Mutating a nanobody against a PadR-like regulator

The target was a bacterial transcriptional regulator of the PadR-like family.

Target sequence: MRGRRGRGCGGQFLFSGEMLIPSILIILKKKSIHGYSLIEDLESIGIDTSLLHPSIVYRTLRMMEMHGLVASDWNTEGTGPARRIYTITDTGKGFLREWCLKAKRDIEMMEKLIKEAEGGE

Starting nanobody, numbered sequentially along the chain: QVQLQESGGGLVEAGGSLRLSCLGSGLSRWFNLVGWFRQAPGKEREFVASIFMGLDSTNYADSVKGRFTISRDNAKNTVYLQMSSLKPEDTAVYYCAGLSVFGEDVWGQGTQVTVSS

This is the structural model for those sequences.
């Protein structure tokens, strides 16, 4: 039962592969990141990462870079091995806006359906 | 599963034009972003142009700005790349790819564009 308390555990069925790209872009709008820190960053915005394997995160970042949503460069600073630093691009910001528009429409439809289900006798 | 199919490649002289097509059932329903990429022999694949399926905003690589135009026709389930003022350095295999909000990308098989000098 651990790990919920407003942190990352409460959203298991909400977080799957479908939400990973938007969640990464939300983080990258705020800051550039090393790939290895991304799981902690996802947890900080409320994503349950308990079933998220790091290899999926790295492959997703590389795919996002191929499509131009993010850019990367090498950072050799610090005490560990060199790591890629990721930043969001204008294309990545556009992708996130498109996602938001679709998500808002889905929320509106869900609200309508809930009212229909609650309405009547 | 959505599949993407490119067409319209071929041989053209420098200064000429070609229009590439990317056909895919339900393009605007499945993908937030559709783009064109190219790969010349011995080089890495590079971005050419992309279009957002909801807002129609477009993005271009600097090397093609002013010469290439991406557009779409939802009724035909097709995204187009109009290429004008072609140069020999535009010679490559051109790929169409779609990226969904769900983190899936789908790539076509590619179509060869060859620009002779």
């Amino acid at each position: 039962m651990r790990g919920r308390r407003g942190r990352g555990c409460g959203g298991q069925f909400l977080f799957s592969g479908e939400m990973l790209i938007p969640s990464i872009l939300i983080i990258l709008k705020k800051k550039s990141i090393h790939g290895y820190s991304l799981i902690e960053d996802l947890e900080s915005i409320g994503i349950d990462t308990s079933l998220l394997h790091p290899s999926i995160v790295y492959r997703t970042l590389r795919m996002m870079e191929m499509h131009g949503l993010v850019a990367s460069d090498w950072n050799t600073e610090g005490t560990g091995p060199a790591r890629r630093i990721y930043t969001i691009t204008d294309t990545g910001k556009g992708f996130l806006r498109e996602w938001c528009l679709k998500a808002k429409r889905d929320i509106e439809m869900m609200e309508k359906l809930i009212k229909e289900a609650e309405g009547g006798e | 599963q959505v599949q993407l199919q490119e067409s319209g490649g071929g041989l053209v002289e420098a200064g000429g034009s070609l229009r590439l097509s990317c056909l895919g059932s339900g393009l605007s329903r499945w993908f937030n972003l559709v783009g064109w990429f190219r790969q010349a022999p011995g080089k890495e694949r590079e971005f050419v142009a992309s279009i957002f399926m909801g807002l129609d905003s477009t993005n271009y690589a600097d090397s093609v700005k002013g010469r290439f135009t991406i557009s779409r026709d939802n009724a035909k389930n097709t995204v187009y790349l109009q290429m004008s003022s072609l140069k020999p350095e535009d010679t490559a295999v051109y790929y169409c790819a779609g990226l969904s909000v769900f983190g899936e990308d789908v790539w076509g098989q590619g179509t060869q564009v060859t620009v002779s000098s």

All structures here were modeled, and every binding effect is a prediction rather than a measurement.

The binder with G103->V in CDR3 was predicted to match the starting design, which remained the incumbent. Glycine had grazed target I21 and M63, whereas valine rested against L20 and T60. The pose shifted, and binder L99 exchanged target F95 for I21, so gains and losses may have canceled.

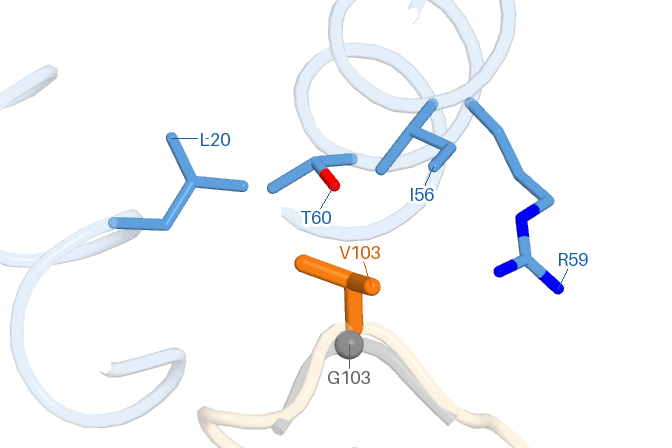
G103->V near target L20, R59 and T60, with the old binder overlaid on the new pose (old side chain gray, new orange, target blue). Each close-up shows one of several predicted models, with close polar atoms joined by dashes; some don't hold up in repeat predictions, and the text doesn't count them.

The affinity of the F52->H variant was estimated to be lower than the incumbent's. In CDR2, phenylalanine had lain against target T91, G94, F95 and E98. The variant could not be placed reliably, but the more polar histidine probably suited this surface less well.

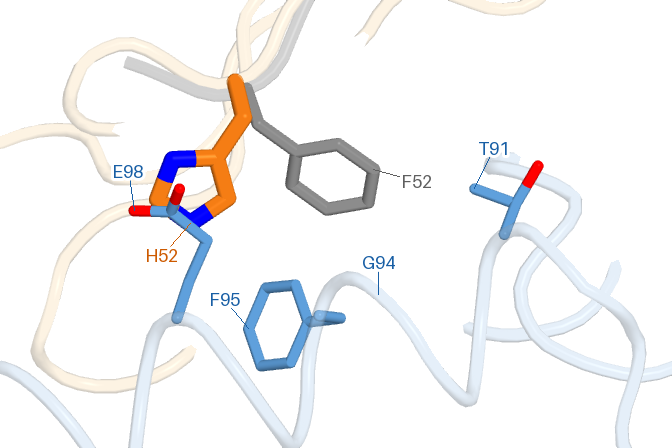
F52->H overlaid on the earlier pose, beside target T91, G94, F95 and E98.

Under S50->Y, F52->H and A97->H, the modeled interface became weaker. Binder S50 and A97 had only brushed target T91 and H67, respectively. No dependable pose emerged, and since F52->H was unfavorable alone, the other mutations could not be judged.

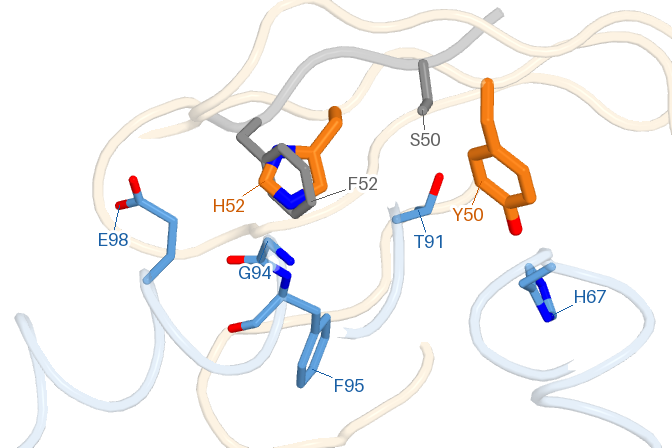
F52->H and S50->Y with target H67, T91, F95 and E98.

With S50->P, A97->M and S100->V, predicted binding was worse. These small residues had lightly touched the target, S100 at I21 and F95. Proline might have disturbed the backbone, or larger side chains crowded the interface, but the uncertain pose left this open.

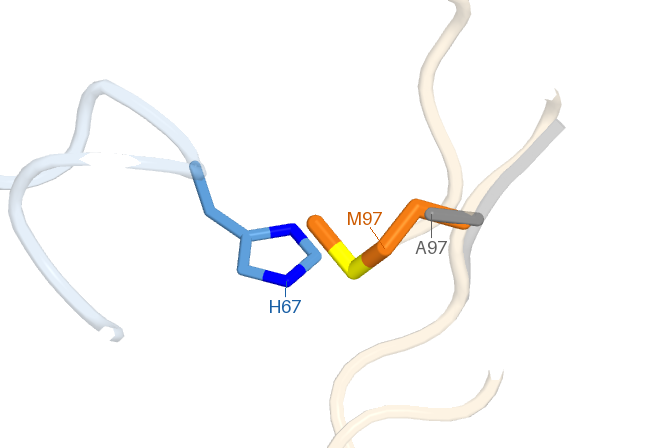
A97->M overlaid on the earlier pose, near target H67.

Once F102->M and G103->D were introduced, the binder was expected to bind about as before, and neither was kept. In a different pose, methionine gave up phenylalanine's contact with target E18 and skimmed R59, while the backbone of binder D103 hydrogen-bonded to R59. The new contacts apparently just compensated for the old.

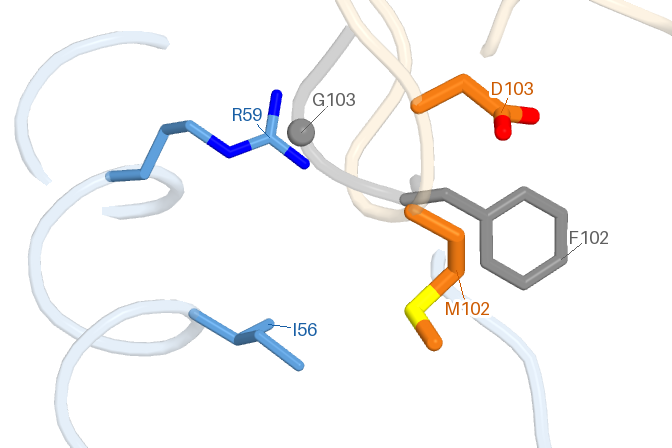
F102->M and G103->D near target I56 and R59, with the old binder overlaid on the new pose.

The binder with N59->K, F102->H and D105->K was predicted to underperform the incumbent. Binder N59 had grazed target T91, F102 had met E18, and D105 had touched M63 and hydrogen-bonded to H67. Lysine cannot accept a hydrogen bond as aspartate can, a possible cause, though no trustworthy pose was available.

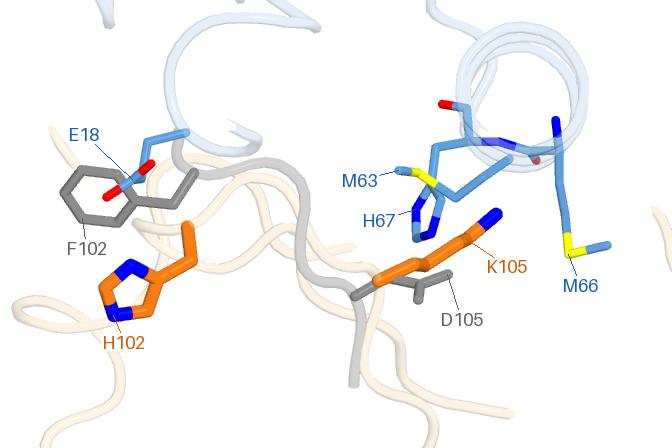
D105->K and F102->H overlaid on the earlier pose, with target E18, M63 and H67.

For F52->W with G98->Q, estimated affinity fell below the incumbent's. Both added bulk, one on the target's T91 to E98 surface and the other where glycine had just reached H67. Crowding was plausible, but the variant's placement was unresolved and neither mutation was tested alone.

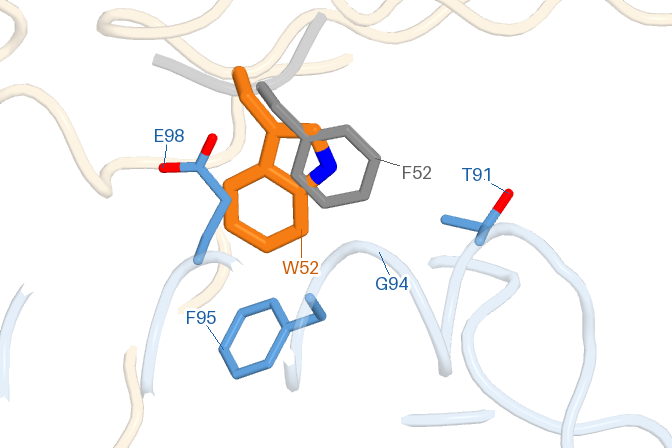
F52->W overlaid on the earlier pose, beside target T91, G94, F95 and E98.

Under S28->I and N32->S in CDR1, the modeled interface became neither stronger nor weaker, and the incumbent stayed. Position 28 made no lasting contact either way, and serine leaned on target F95 as asparagine had.

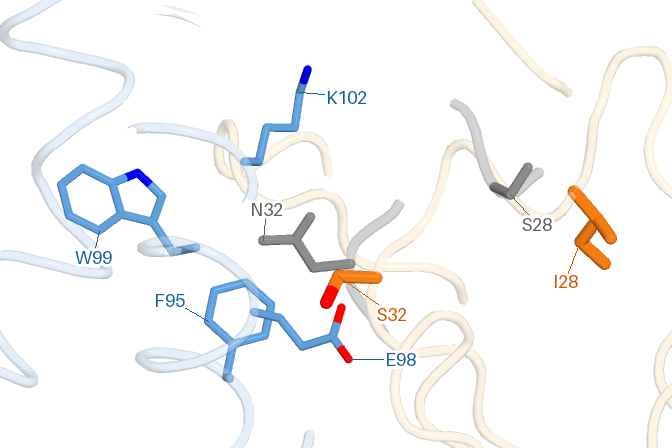
N32->S and S28->I with target F95, E98, W99 and K102.

With N59->H, L99->Y and D105->I, computed binding was worse. Binder L99 had nestled among target M63, H67, L69 and F95, a largely nonpolar site that tyrosine might have overfilled. Isoleucine also could not replace aspartate's hydrogen bond to H67. Lacking a credible pose, the loss could not be assigned to any one mutation.

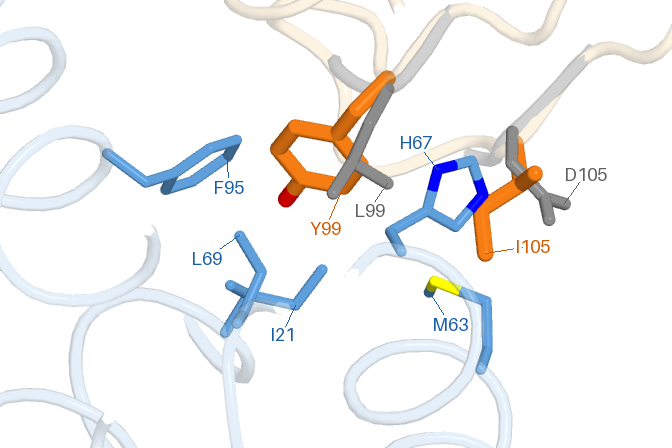
L99->Y and D105->I overlaid on the earlier pose, with target M63, H67, L69 and F95.

Once F102->Y was introduced, the binder was predicted to bind more tightly, and this variant became the incumbent. Tyrosine kept the ring's contact with target E18 and added a hydrogen bond to D106. The hydroxyl, its only difference from phenylalanine and a good partner for a carboxylate, likely explained the gain.

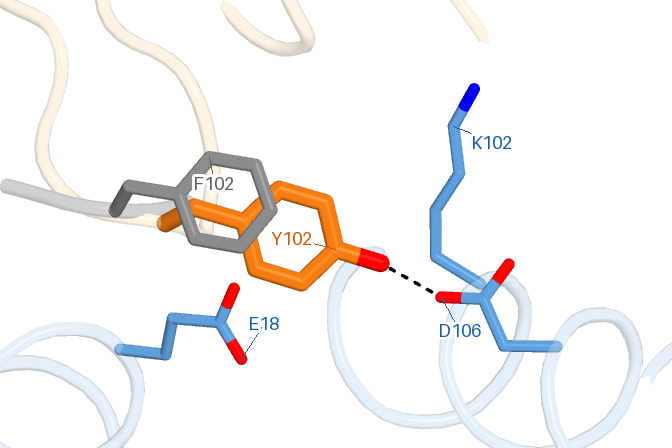
F102->Y with target E18, K102 and D106.

The binder with N32->D, G54->R and L55->T was predicted to outbind the incumbent by a wide margin, and replaced it. Binder D32 formed a salt bridge with target K102, despite lying near the like-charged E98. Binder G54 had offered E98 a backbone hydrogen bond, whereas arginine made a salt bridge to it and lay along E98 and L101. Threonine lost leucine's backbone bond to E98 and its packing there and on L101. Charge pairing probably outweighed those losses, although no mutation was isolated.

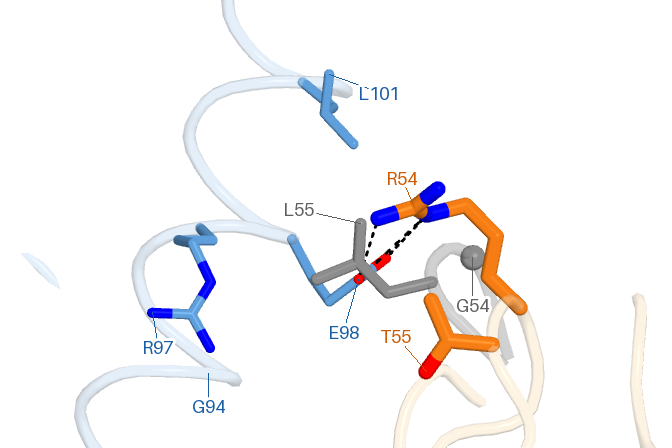
G54->R and L55->T with target R97, E98 and L101.

The E104->N variant's affinity was estimated to be close to the incumbent's, and it was not kept. Glutamate had only brushed target R4 and asparagine had no stable partner, suggesting that this charge contributed little.

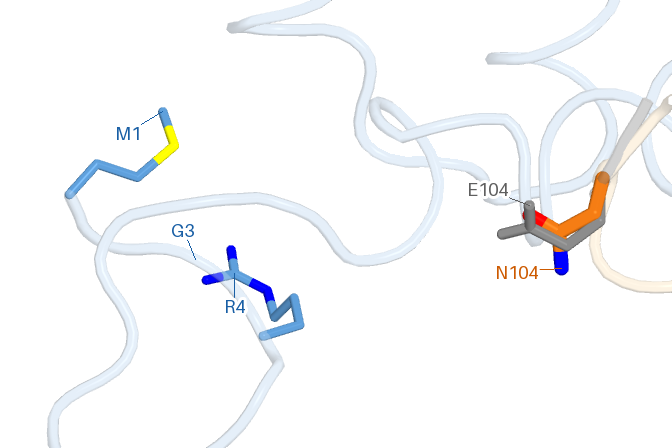
E104->N near target M1, G3 and R4.

Under T55->Y and E104->N, the modeled interface became weaker. Threonine had hardly reached target E98, while tyrosine pressed against and hydrogen-bonded to both R97 and E98. However, binder R54 lost its packing on E98 and L101 and approached the positive target K102. Since E104->N alone was neutral, tyrosine was the likely cause, perhaps by displacing its neighbor.

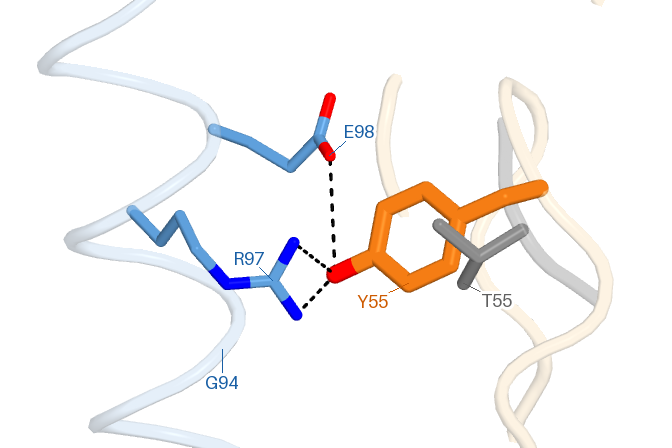
T55->Y with target G94, R97 and E98.

With G103->N, predicted binding was far worse. Asparagine met target I21 more fully than glycine had, but the pose shifted. Binder T55 gained contact with target E98, and D105 with M63, yet R54 lost its packing and salt bridge with E98. Earlier substitutions at 103 had also come with altered poses, and movement may have cost more once this charge pair existed.

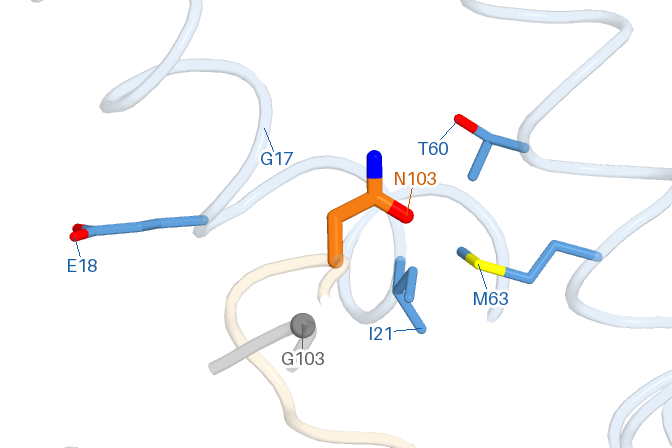
G103->N with target E18, I21, T60 and M63.

Once G98->Y and D105->H were introduced, the binder was expected to bind more loosely. Tyrosine, like glycine, scarcely met target H67, and histidine traded aspartate's hydrogen bond to H67 for contact with M63. Binder F31 reached target L101 and K102, but D32 lost its salt bridge and R54 left L101. The lost polar pairs plausibly dominated.

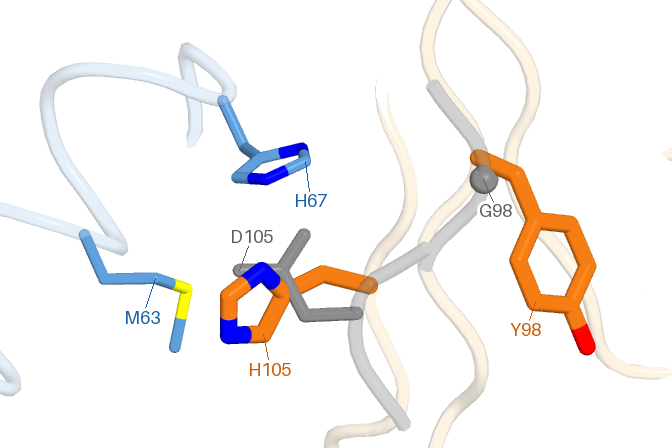
D105->H and G98->Y with target M63 and H67.

The binder with N59->G and G103->D was predicted to fall far short of the incumbent. In the incumbent, binder N59 touched and hydrogen-bonded to target T91, which glycine could only graze. Binder D103 again made a backbone bond to target R59 in a different pose. Either the missing side chain or the rearrangement could have been responsible.

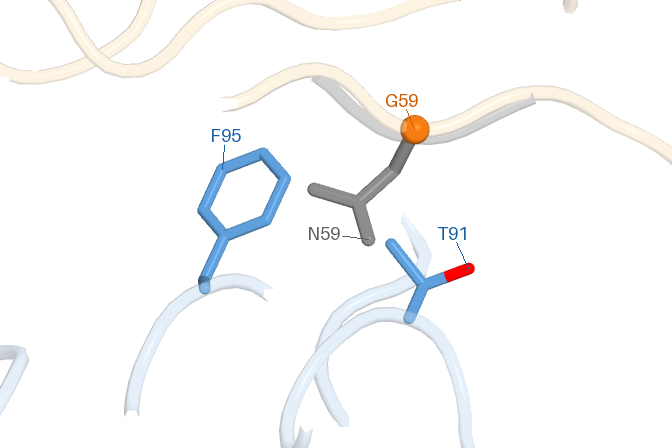
N59->G near target T91 and F95, with the old binder overlaid on the new pose.

For W30->I with D105->E, estimated affinity was higher than the incumbent's, and both were kept. Position 30 had no consistent target contact before or after. Glutamate, a longer acid, preserved aspartate's packing and hydrogen bond with target H67. Binder D32 gained packing against target K102, while W107 lost H67. These small changes did not clearly explain the gain.

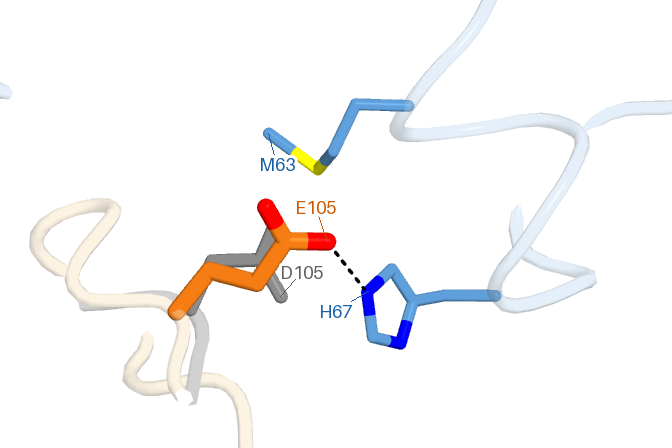
D105->E with target M63 and H67.

That variant was the best overall, carrying W30->I, N32->D, G54->R, L55->T, F102->Y and D105->E. Its interface was modeled with confidence, and it was predicted to bind far better than the start.

Final sequence: QVQLQESGGGLVEAGGSLRLSCLGSGLSRIFDLVGWFRQAPGKEREFVASIFMRTDSTNYADSVKGRFTISRDNAKNTVYLQMSSLKPEDTAVYYCAGLSVYGEEVWGQGTQVTVSS

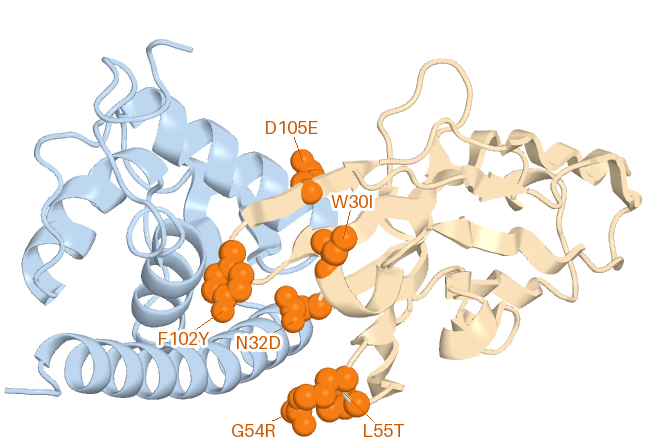
The final complex, with the target pale blue, the binder pale orange and the mutated side chains as orange spheres.

The predictions favored a nonpolar center, with binder L33, F52, L99 and V101 gathered around target F95, and framework F37, R45 and W107 against M66. Around it, they favored matched polar partners: an acid at binder 32 for target K102, arginine at 54 for E98, asparagine at 59 for T91, tyrosine at 102 for D106, and an acid at 105 for H67. Only the tyrosine's benefit was shown in isolation.

They disfavored histidine at binder 52, a bulky ring at 55 beside R54, and combinations that removed the acid at 105. Glycine was the safest choice at 103, where every replacement came with a changed pose and none improved predicted binding.